# Designing a minibinder against a bacterial carrier domain

A leucine stands out from a helix on this target, a greasy knob with acidic residues on either side. The target is a carrier domain-containing protein from Enterobacterales, and the binder is a 77-residue helical miniprotein.

Target sequence: MEMTTQLYTAIRATIADAKDMEIEQIQPETTLGALQLDSLDYVELMVLAKRDFKKNINIDTIAASPDMSLATLCQLVADAPNTGGAA

Starting binder: SPELEAAVARADRIIEEIKKEFPDNAELHEKVRLLGERMVRRIAKALKKYSGKERDKALVKIVRNFPDYLELLKEQQ

In silico complex, binder last:
């Protein structure tokens, strides 16, 4: 399975649980602003990216981009720097 | 399980570190409290949904990440 597809599945599920949303309310074109993510949501996403995908993401960039779609976020995480030597 | 116990112990240590290092940071303390509430809600859902070994697996997944969330909150100060 492609990393961006795996990221989408994982991030979508995490957001749905954190915001008490139905999974169907979250689509690839849904913007980060529409989800009203808070600092705790970003903390969970950073841990998900690092732990499950070995990626370090810059929350400041993501928080400054409310028009970013979830699909774009998944690509940004896939392109992010790898964590050093983490297994 | 040993994994669950280790995660709880680590979370407790980080919370104590936050209290010692940032005693007057009410915003940080509130974020820790809110994260805890998220974990309690997820645990309550898992207890309703699963039983036996499936429940144990679900609980480990929920609790495993909590100390990592706390560590990241602390580092962002």
């Amino acid at each position: 399975m492609e990393m961006t597809t795996q990221l989408y599945t994982a991030i979508r599920a995490t957001i749905a649980d954190a915001k008490d949303m139905e999974i169907e309310q979250i689509q690839p074109e849904t913007t980060l602003g529409a989800l009203q993510l808070d600092s705790l949501d970003y903390v969970e996403l950073m841990v998900l990216a690092k732990r499950d995908f070995k990626k370090n993401i810059n929350i400041d960039t993501i928080a400054a981009s409310p028009d970013m779609s979830l699909a774009t976020l998944c690509q940004l995480v896939a392109d992010a720097p790898n964590t050093g030597g983490a297994a | 399980s040993p994994e669950l116990e280790a995660a709880v112990a680590r979370a407790d240590r980080i919370i104590e570190e936050i209290k010692k290092e940032f005693p007057d940071n009410a915003e940080l303390h509130e974020k820790v409290r809110l994260l805890g509430e998220r974990m309690v809600r997820r645990i309550a859902k898992a207890l309703k949904k699963y039983s036996g070994k499936e429940r144990d697996k679900a609980l480990v997944k929920i609790v495993r990440n909590f100390p990592d969330y706390l560590e990241l909150l602390k580092e962002q100060q």

The binder's second helix meets that leucine, L40, and the acids around it, while its third lies along the target's V43, V47 and R51. Every substitution below is in the binder. All structures and outcomes come from computer prediction, with nothing measured at the bench.

1. What do L35->G, R41->P and N65->H do together? L35 rests against the target's L40, R41 hydrogen-bonds to the backbone of target D17, and N65 grazes target V47 and R51. The variant is predicted to bind far more weakly, and no reliable pose emerges. Glycine and proline both tend to destabilize helices, so the second helix may suffer.

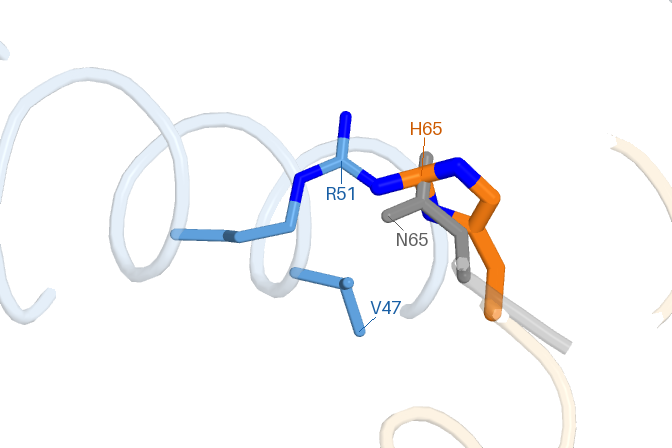
N65->H near target V47 and R51, with the old side chain gray, the new one orange and target residues blue. Dashes in these pictures mark polar contacts in a single prediction; some don't hold up in repeat predictions, and the text doesn't count them.

2. Can R41->D and R42->L stand in for neighboring arginines? R41 reaches the target's D17 backbone, and R42 forms salt bridges with target D17 and E44. The calculation strongly disfavors the pair and cannot place the binder with confidence. Removing positive charge and adding negative charge probably suits this acidic surface poorly.

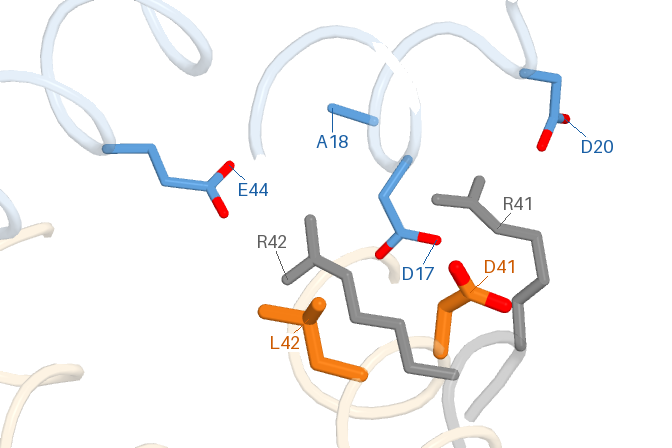
R41->D and R42->L beside target D17, A18, D20 and E44.

3. How about K31->N, D68->K and Y69->I? On the target, K31 touches L40, D68 touches V47 and pairs with R51, and Y69 covers V43, E44 and V47. Predicted binding is much weaker. N31 hydrogen-bonds to target S39 and I69 keeps target E44 and V47, but K68 puts a positive charge beside target R51. That repulsion is the likeliest culprit.

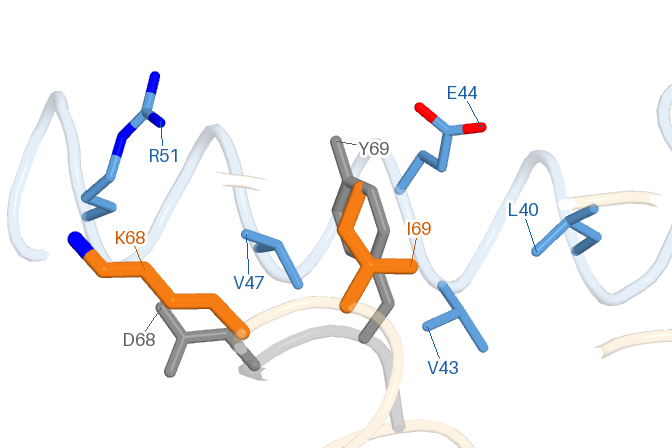
D68->K and Y69->I facing target V43, E44, V47 and R51.

4. What follows from L34->W, R38->H and N65->Q? L34 and R38 both lean on the target's L40, R38 also bridges to target D38, D41 and E44, and N65 skims target V47 and R51. This variant is heavily disfavored and has no dependable pose. Histidine, shorter and mostly neutral, probably cannot replace the arginine's salt bridges.

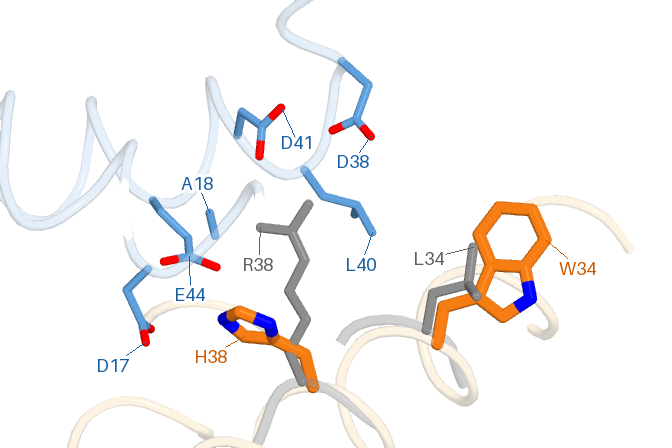
R38->H and L34->W overlaid on the earlier pose, near target D38, L40, D41 and E44.

5. Do A26->P, L34->K and M39->S make a difference? Only L34 has a steady target contact, with L40. The variant is predicted to bind more tightly and becomes the best design so far. K34 still lies against target L40, while P26 and S39 make no lasting target contact. Extra positive charge near the target's acids may help, but the contacts do not explain the gain.

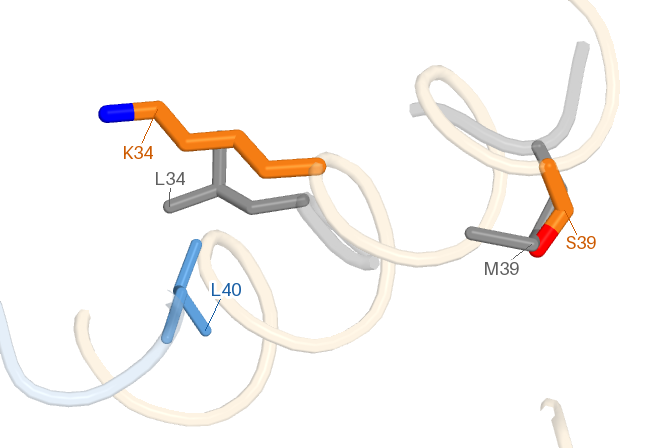
L34->K and M39->S, shown with target L40.

6. With those carried forward, what about K31->R, L35->M and R42->M? K31 now hydrogen-bonds to target S39, K31 and L35 touch target L40, and R42 pairs with target D17 and E44. The calculation comes down firmly against the change. M35 reaches target L40 and V43, but R31 and M42 only brush the surface, and binder K45 trades its salt bridge with target D17 for a backbone hydrogen bond. The lost charge pairs plausibly matter.

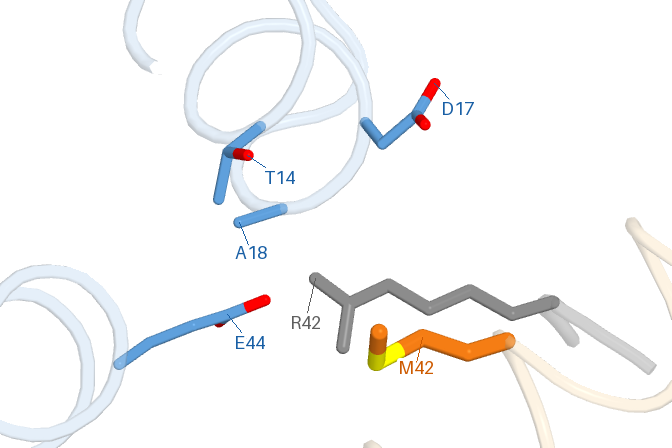
R42->M near target T14, D17, A18 and E44.

7. How does the binder take K31->V with R42->K? K31 contacts the target's S39 and L40, and R42 its D17 and E44. The result is far weaker predicted binding. K42 keeps the salt bridges, whereas V31 loses the hydrogen bond and hardly reaches target L40. That points toward position 31, though lysine may also be an imperfect substitute for arginine.

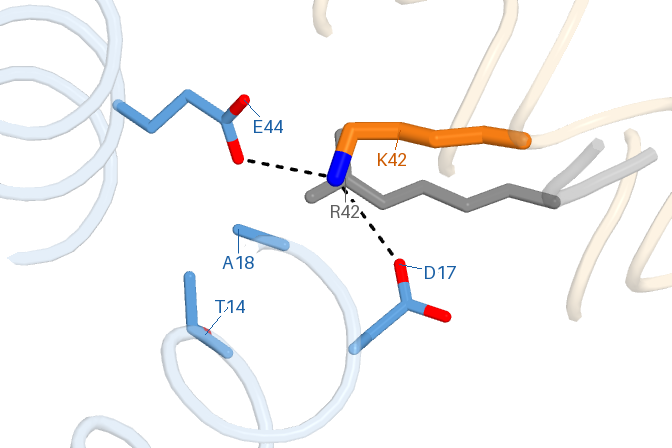
R42->K with target T14, D17, A18 and E44.

8. What comes of L35->M, R38->Q and L72->F? L35 and R38 flank the target's L40, R38 now pairs with target D41 and E44, and L72 sits on target M46. The variant is strongly disfavored, its placement uncertain. Glutamine has no charge to offer the acids, which may be part of the cost.

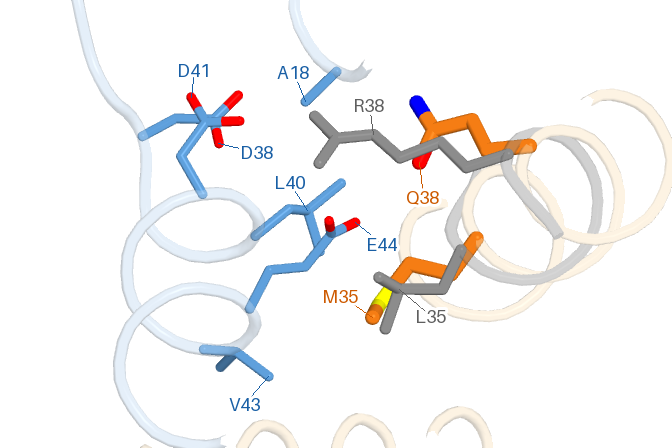
R38->Q and L35->M overlaid on the earlier pose, near target L40, D41, V43 and E44.

9. Could rings serve, through R38->H and R41->Y? R38 spans the target's L40, D41 and E44, while R41 now only grazes its D17 and A18. Predicted binding drops sharply, with no convincing pose. Since R38 had much more contact to lose, it is the stronger suspect.

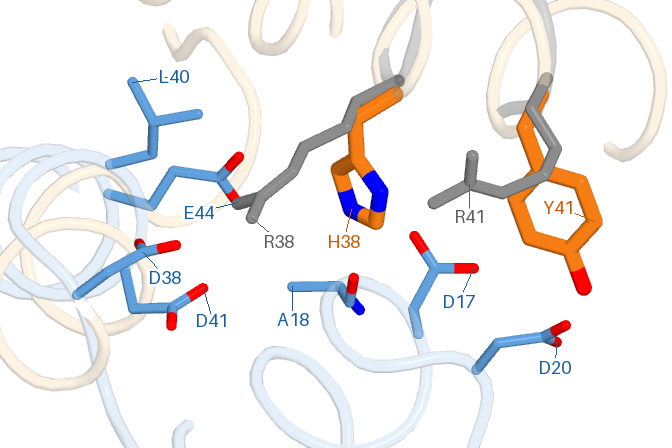
R38->H and R41->Y overlaid on the earlier pose, near target D17, L40, D41 and E44.

10. And R38->H with R41->M? The same arginines are replaced, one between the target's D41 and E44, the other skirting its D17 and A18. Again the calculation is strongly unfavorable and the pose unresolved. A flexible side chain at 41 offers no rescue, consistent with the histidine, or the overall loss of charge, being responsible.

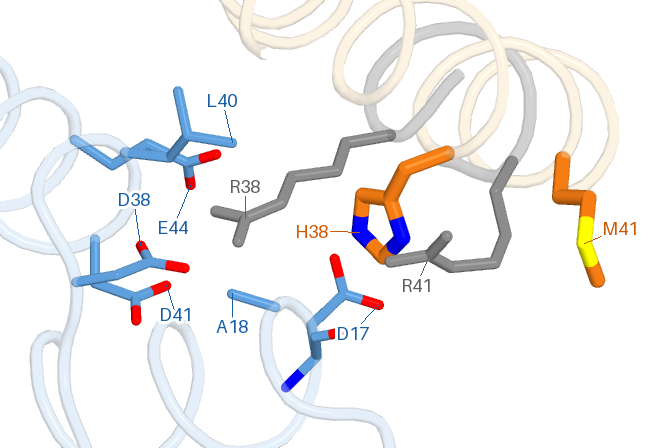
R38->H and R41->M overlaid on the earlier pose, near target D17, L40, D41 and E44.

11. What if both become amides, R38->N and R41->Q? R38 holds the target's L40, D41 and E44, and R41 lightly touches its D17 and A18. The variant is predicted to bind much more weakly, and the binder shifts. N38 meets target D38 and S39, Q41 has no steady partner, and binder R42 moves onto target L40 and D41. This suggests that the arginines help hold the helix in register.

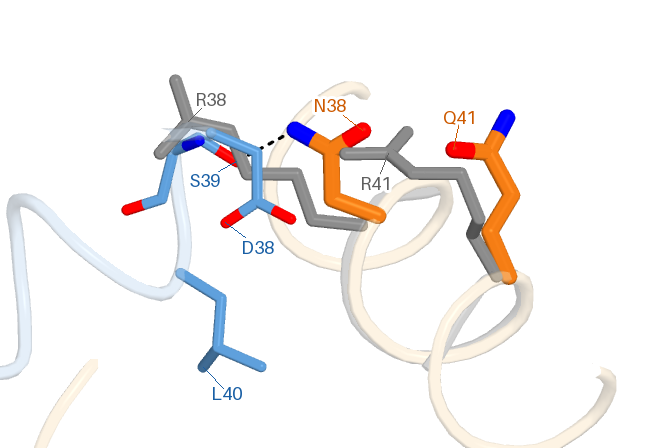
R38->N and R41->Q with the old binder overlaid on the new pose, near target D38, S39 and L40.

12. Where do K34->L, R38->Y and R64->E lead? K34 and R38 touch the target's L40, R38 also binds its D41 and E44, and R64 just reaches its R51. The calculation disfavors this set by a wide margin and settles on no pose. Each substitution makes the binder more negative, probably a poor match for an acidic target.

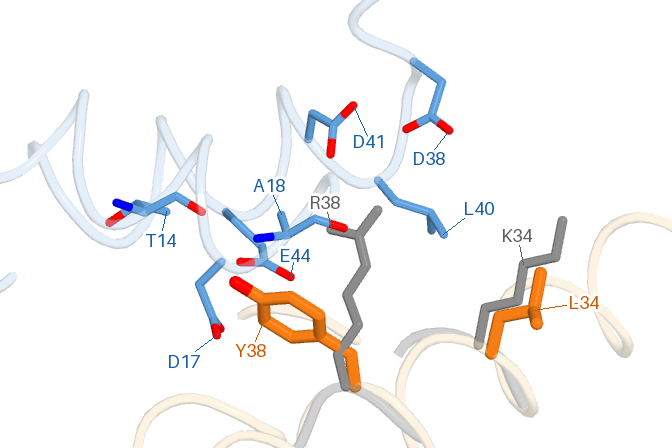
R38->Y and K34->L overlaid on the earlier pose, near target D38, L40, D41 and E44.

13. How do R38->L and R42->K fare? R38 lies on target L40 and pairs with target D41 and E44, and R42 pairs with target D17 and E44. Binding is predicted to be far weaker. L38 merely touches target E44, and K42 keeps only target D17. Binder R41 gains a salt bridge to target D20, but that apparently cannot offset the pairings lost at target D41 and E44.

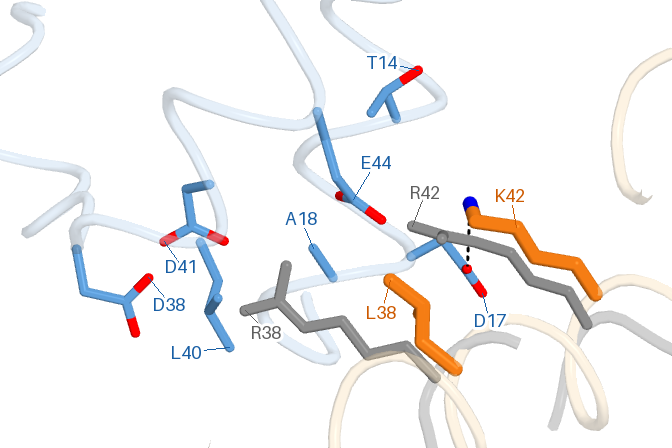
R38->L and R42->K near target D17, L40, D41 and E44.

14. What is the effect of K31->L, R38->E and L73->Q? On the target, K31 contacts S39 and L40, R38 contacts L40, D41 and E44, and L73 brushes L40 and V43. The variant is greatly disfavored, with no trustworthy pose. Glutamate at 38 would face the very acids that arginine attracted, so repulsion is likely.

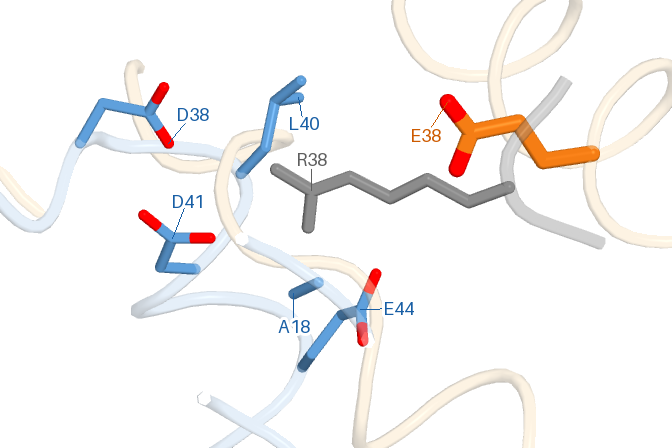
R38->E overlaid on the earlier pose, near target D38, L40, D41 and E44.

15. What happens on the third helix with Y69->V and L72->Q? Y69 covers the target's V43, E44 and V47, and L72 touches its M46. The calculation favors this variant, making it the best design so far. V69 keeps target E44 and V47, and Q72 spreads across target V43, M46 and V47. Binder K34 gains a salt bridge to target D38, while binder R41 and N65 gain hydrogen bonds to the target's A18 backbone and E44, respectively. A few contacts go, including binder K31's with target L40. Removing the bulky ring may let the helices settle better, though neither substitution is tested alone.

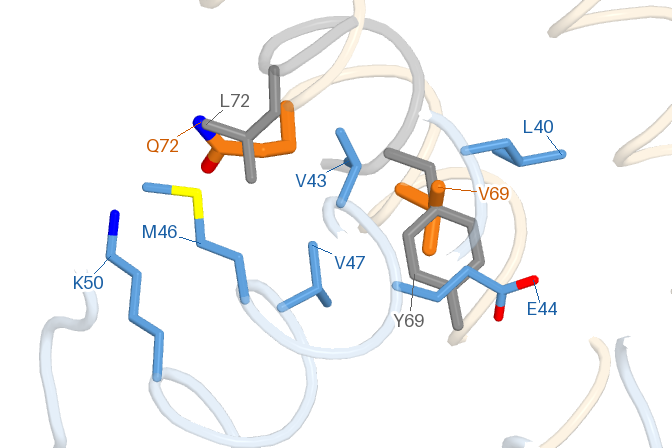
Y69->V and L72->Q against target V43, E44, M46 and V47.

16. Building on that, what do K34->R, R41->A and L73->F bring? On the target, K34 meets D38 and L40, R41 bonds to the backbone of D17 and A18, and L73 rests on L40 and V43. Much weaker binding is predicted, without a credible pose. Alanine cannot make those side-chain hydrogen bonds, and phenylalanine may crowd target L40.

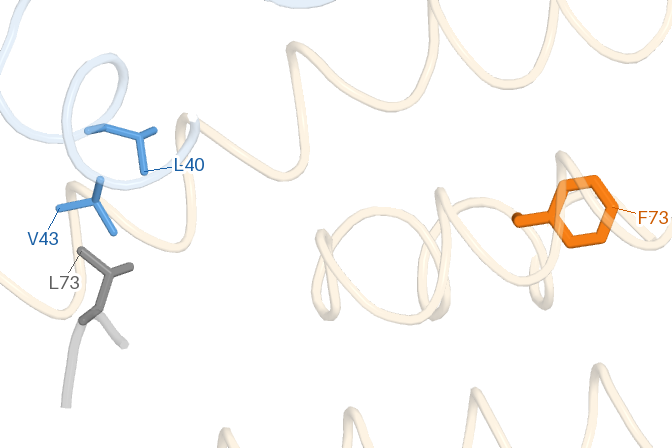
L73->F overlaid on the earlier pose, beside target L40 and V43.

17. Is there a place for R38->W and R42->Y? R38 touches the target's A18 and L40 and pairs with its D41 and E44, while R42 touches its D17 and pairs with its E44. The calculation strongly disfavors both rings together and gives no firm pose. Uncharged bulk seems a poor exchange for salt bridges here.

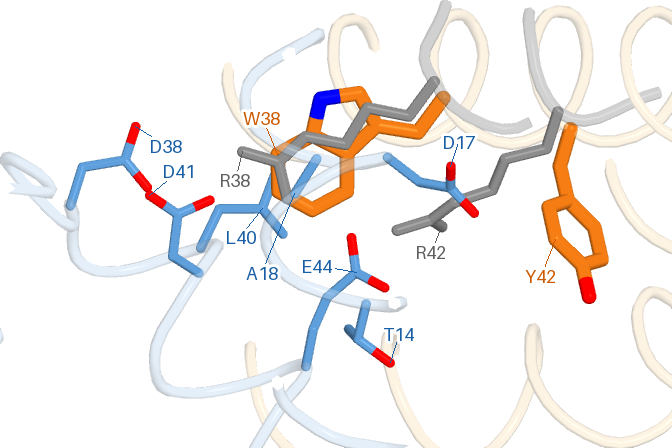
R38->W and R42->Y overlaid on the earlier pose, near target D17, L40, D41 and E44.

The best design overall is variant 15, carrying A26->P, L34->K, M39->S, Y69->V and L72->Q. It has a confidently modelled interface and is predicted to bind far more tightly than the starting binder.

Final binder: SPELEAAVARADRIIEEIKKEFPDNPELHEKVRKLGERSVRRIAKALKKYSGKERDKALVKIVRNFPDVLEQLKEQQ

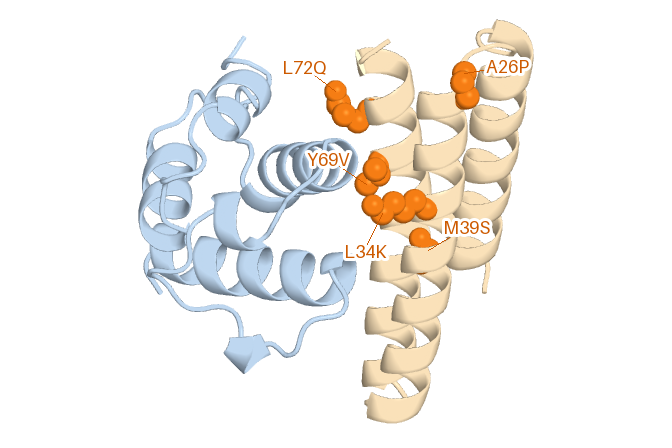
The final complex, with the target pale blue, the binder pale orange and the changed side chains as orange spheres.

The predictions favor a positively charged second helix against the target's acids. Binder R38 pairs with target D41 and E44, R42 with target E44, K34 with target D38, and K45 with target D17 and D20. Binder K31 and R41 add hydrogen bonds to target S39 and the backbone of target D17 and A18. Every variant replacing R38, R41, R42 or K31 is strongly disfavored, although always with other substitutions alongside.

Around the target's L40, the calculation favors a design with leucines at binder positions 35 and 73. Over the target's V43, M46 and V47, it prefers a compact valine at 69 together with glutamine at 72, while binder N65 and D68 supply polar partners for target R51. The changes it argues against are neutral or acidic replacements for the central arginines, a positive charge facing target R51, and helix-breaking residues in the middle of the binding face.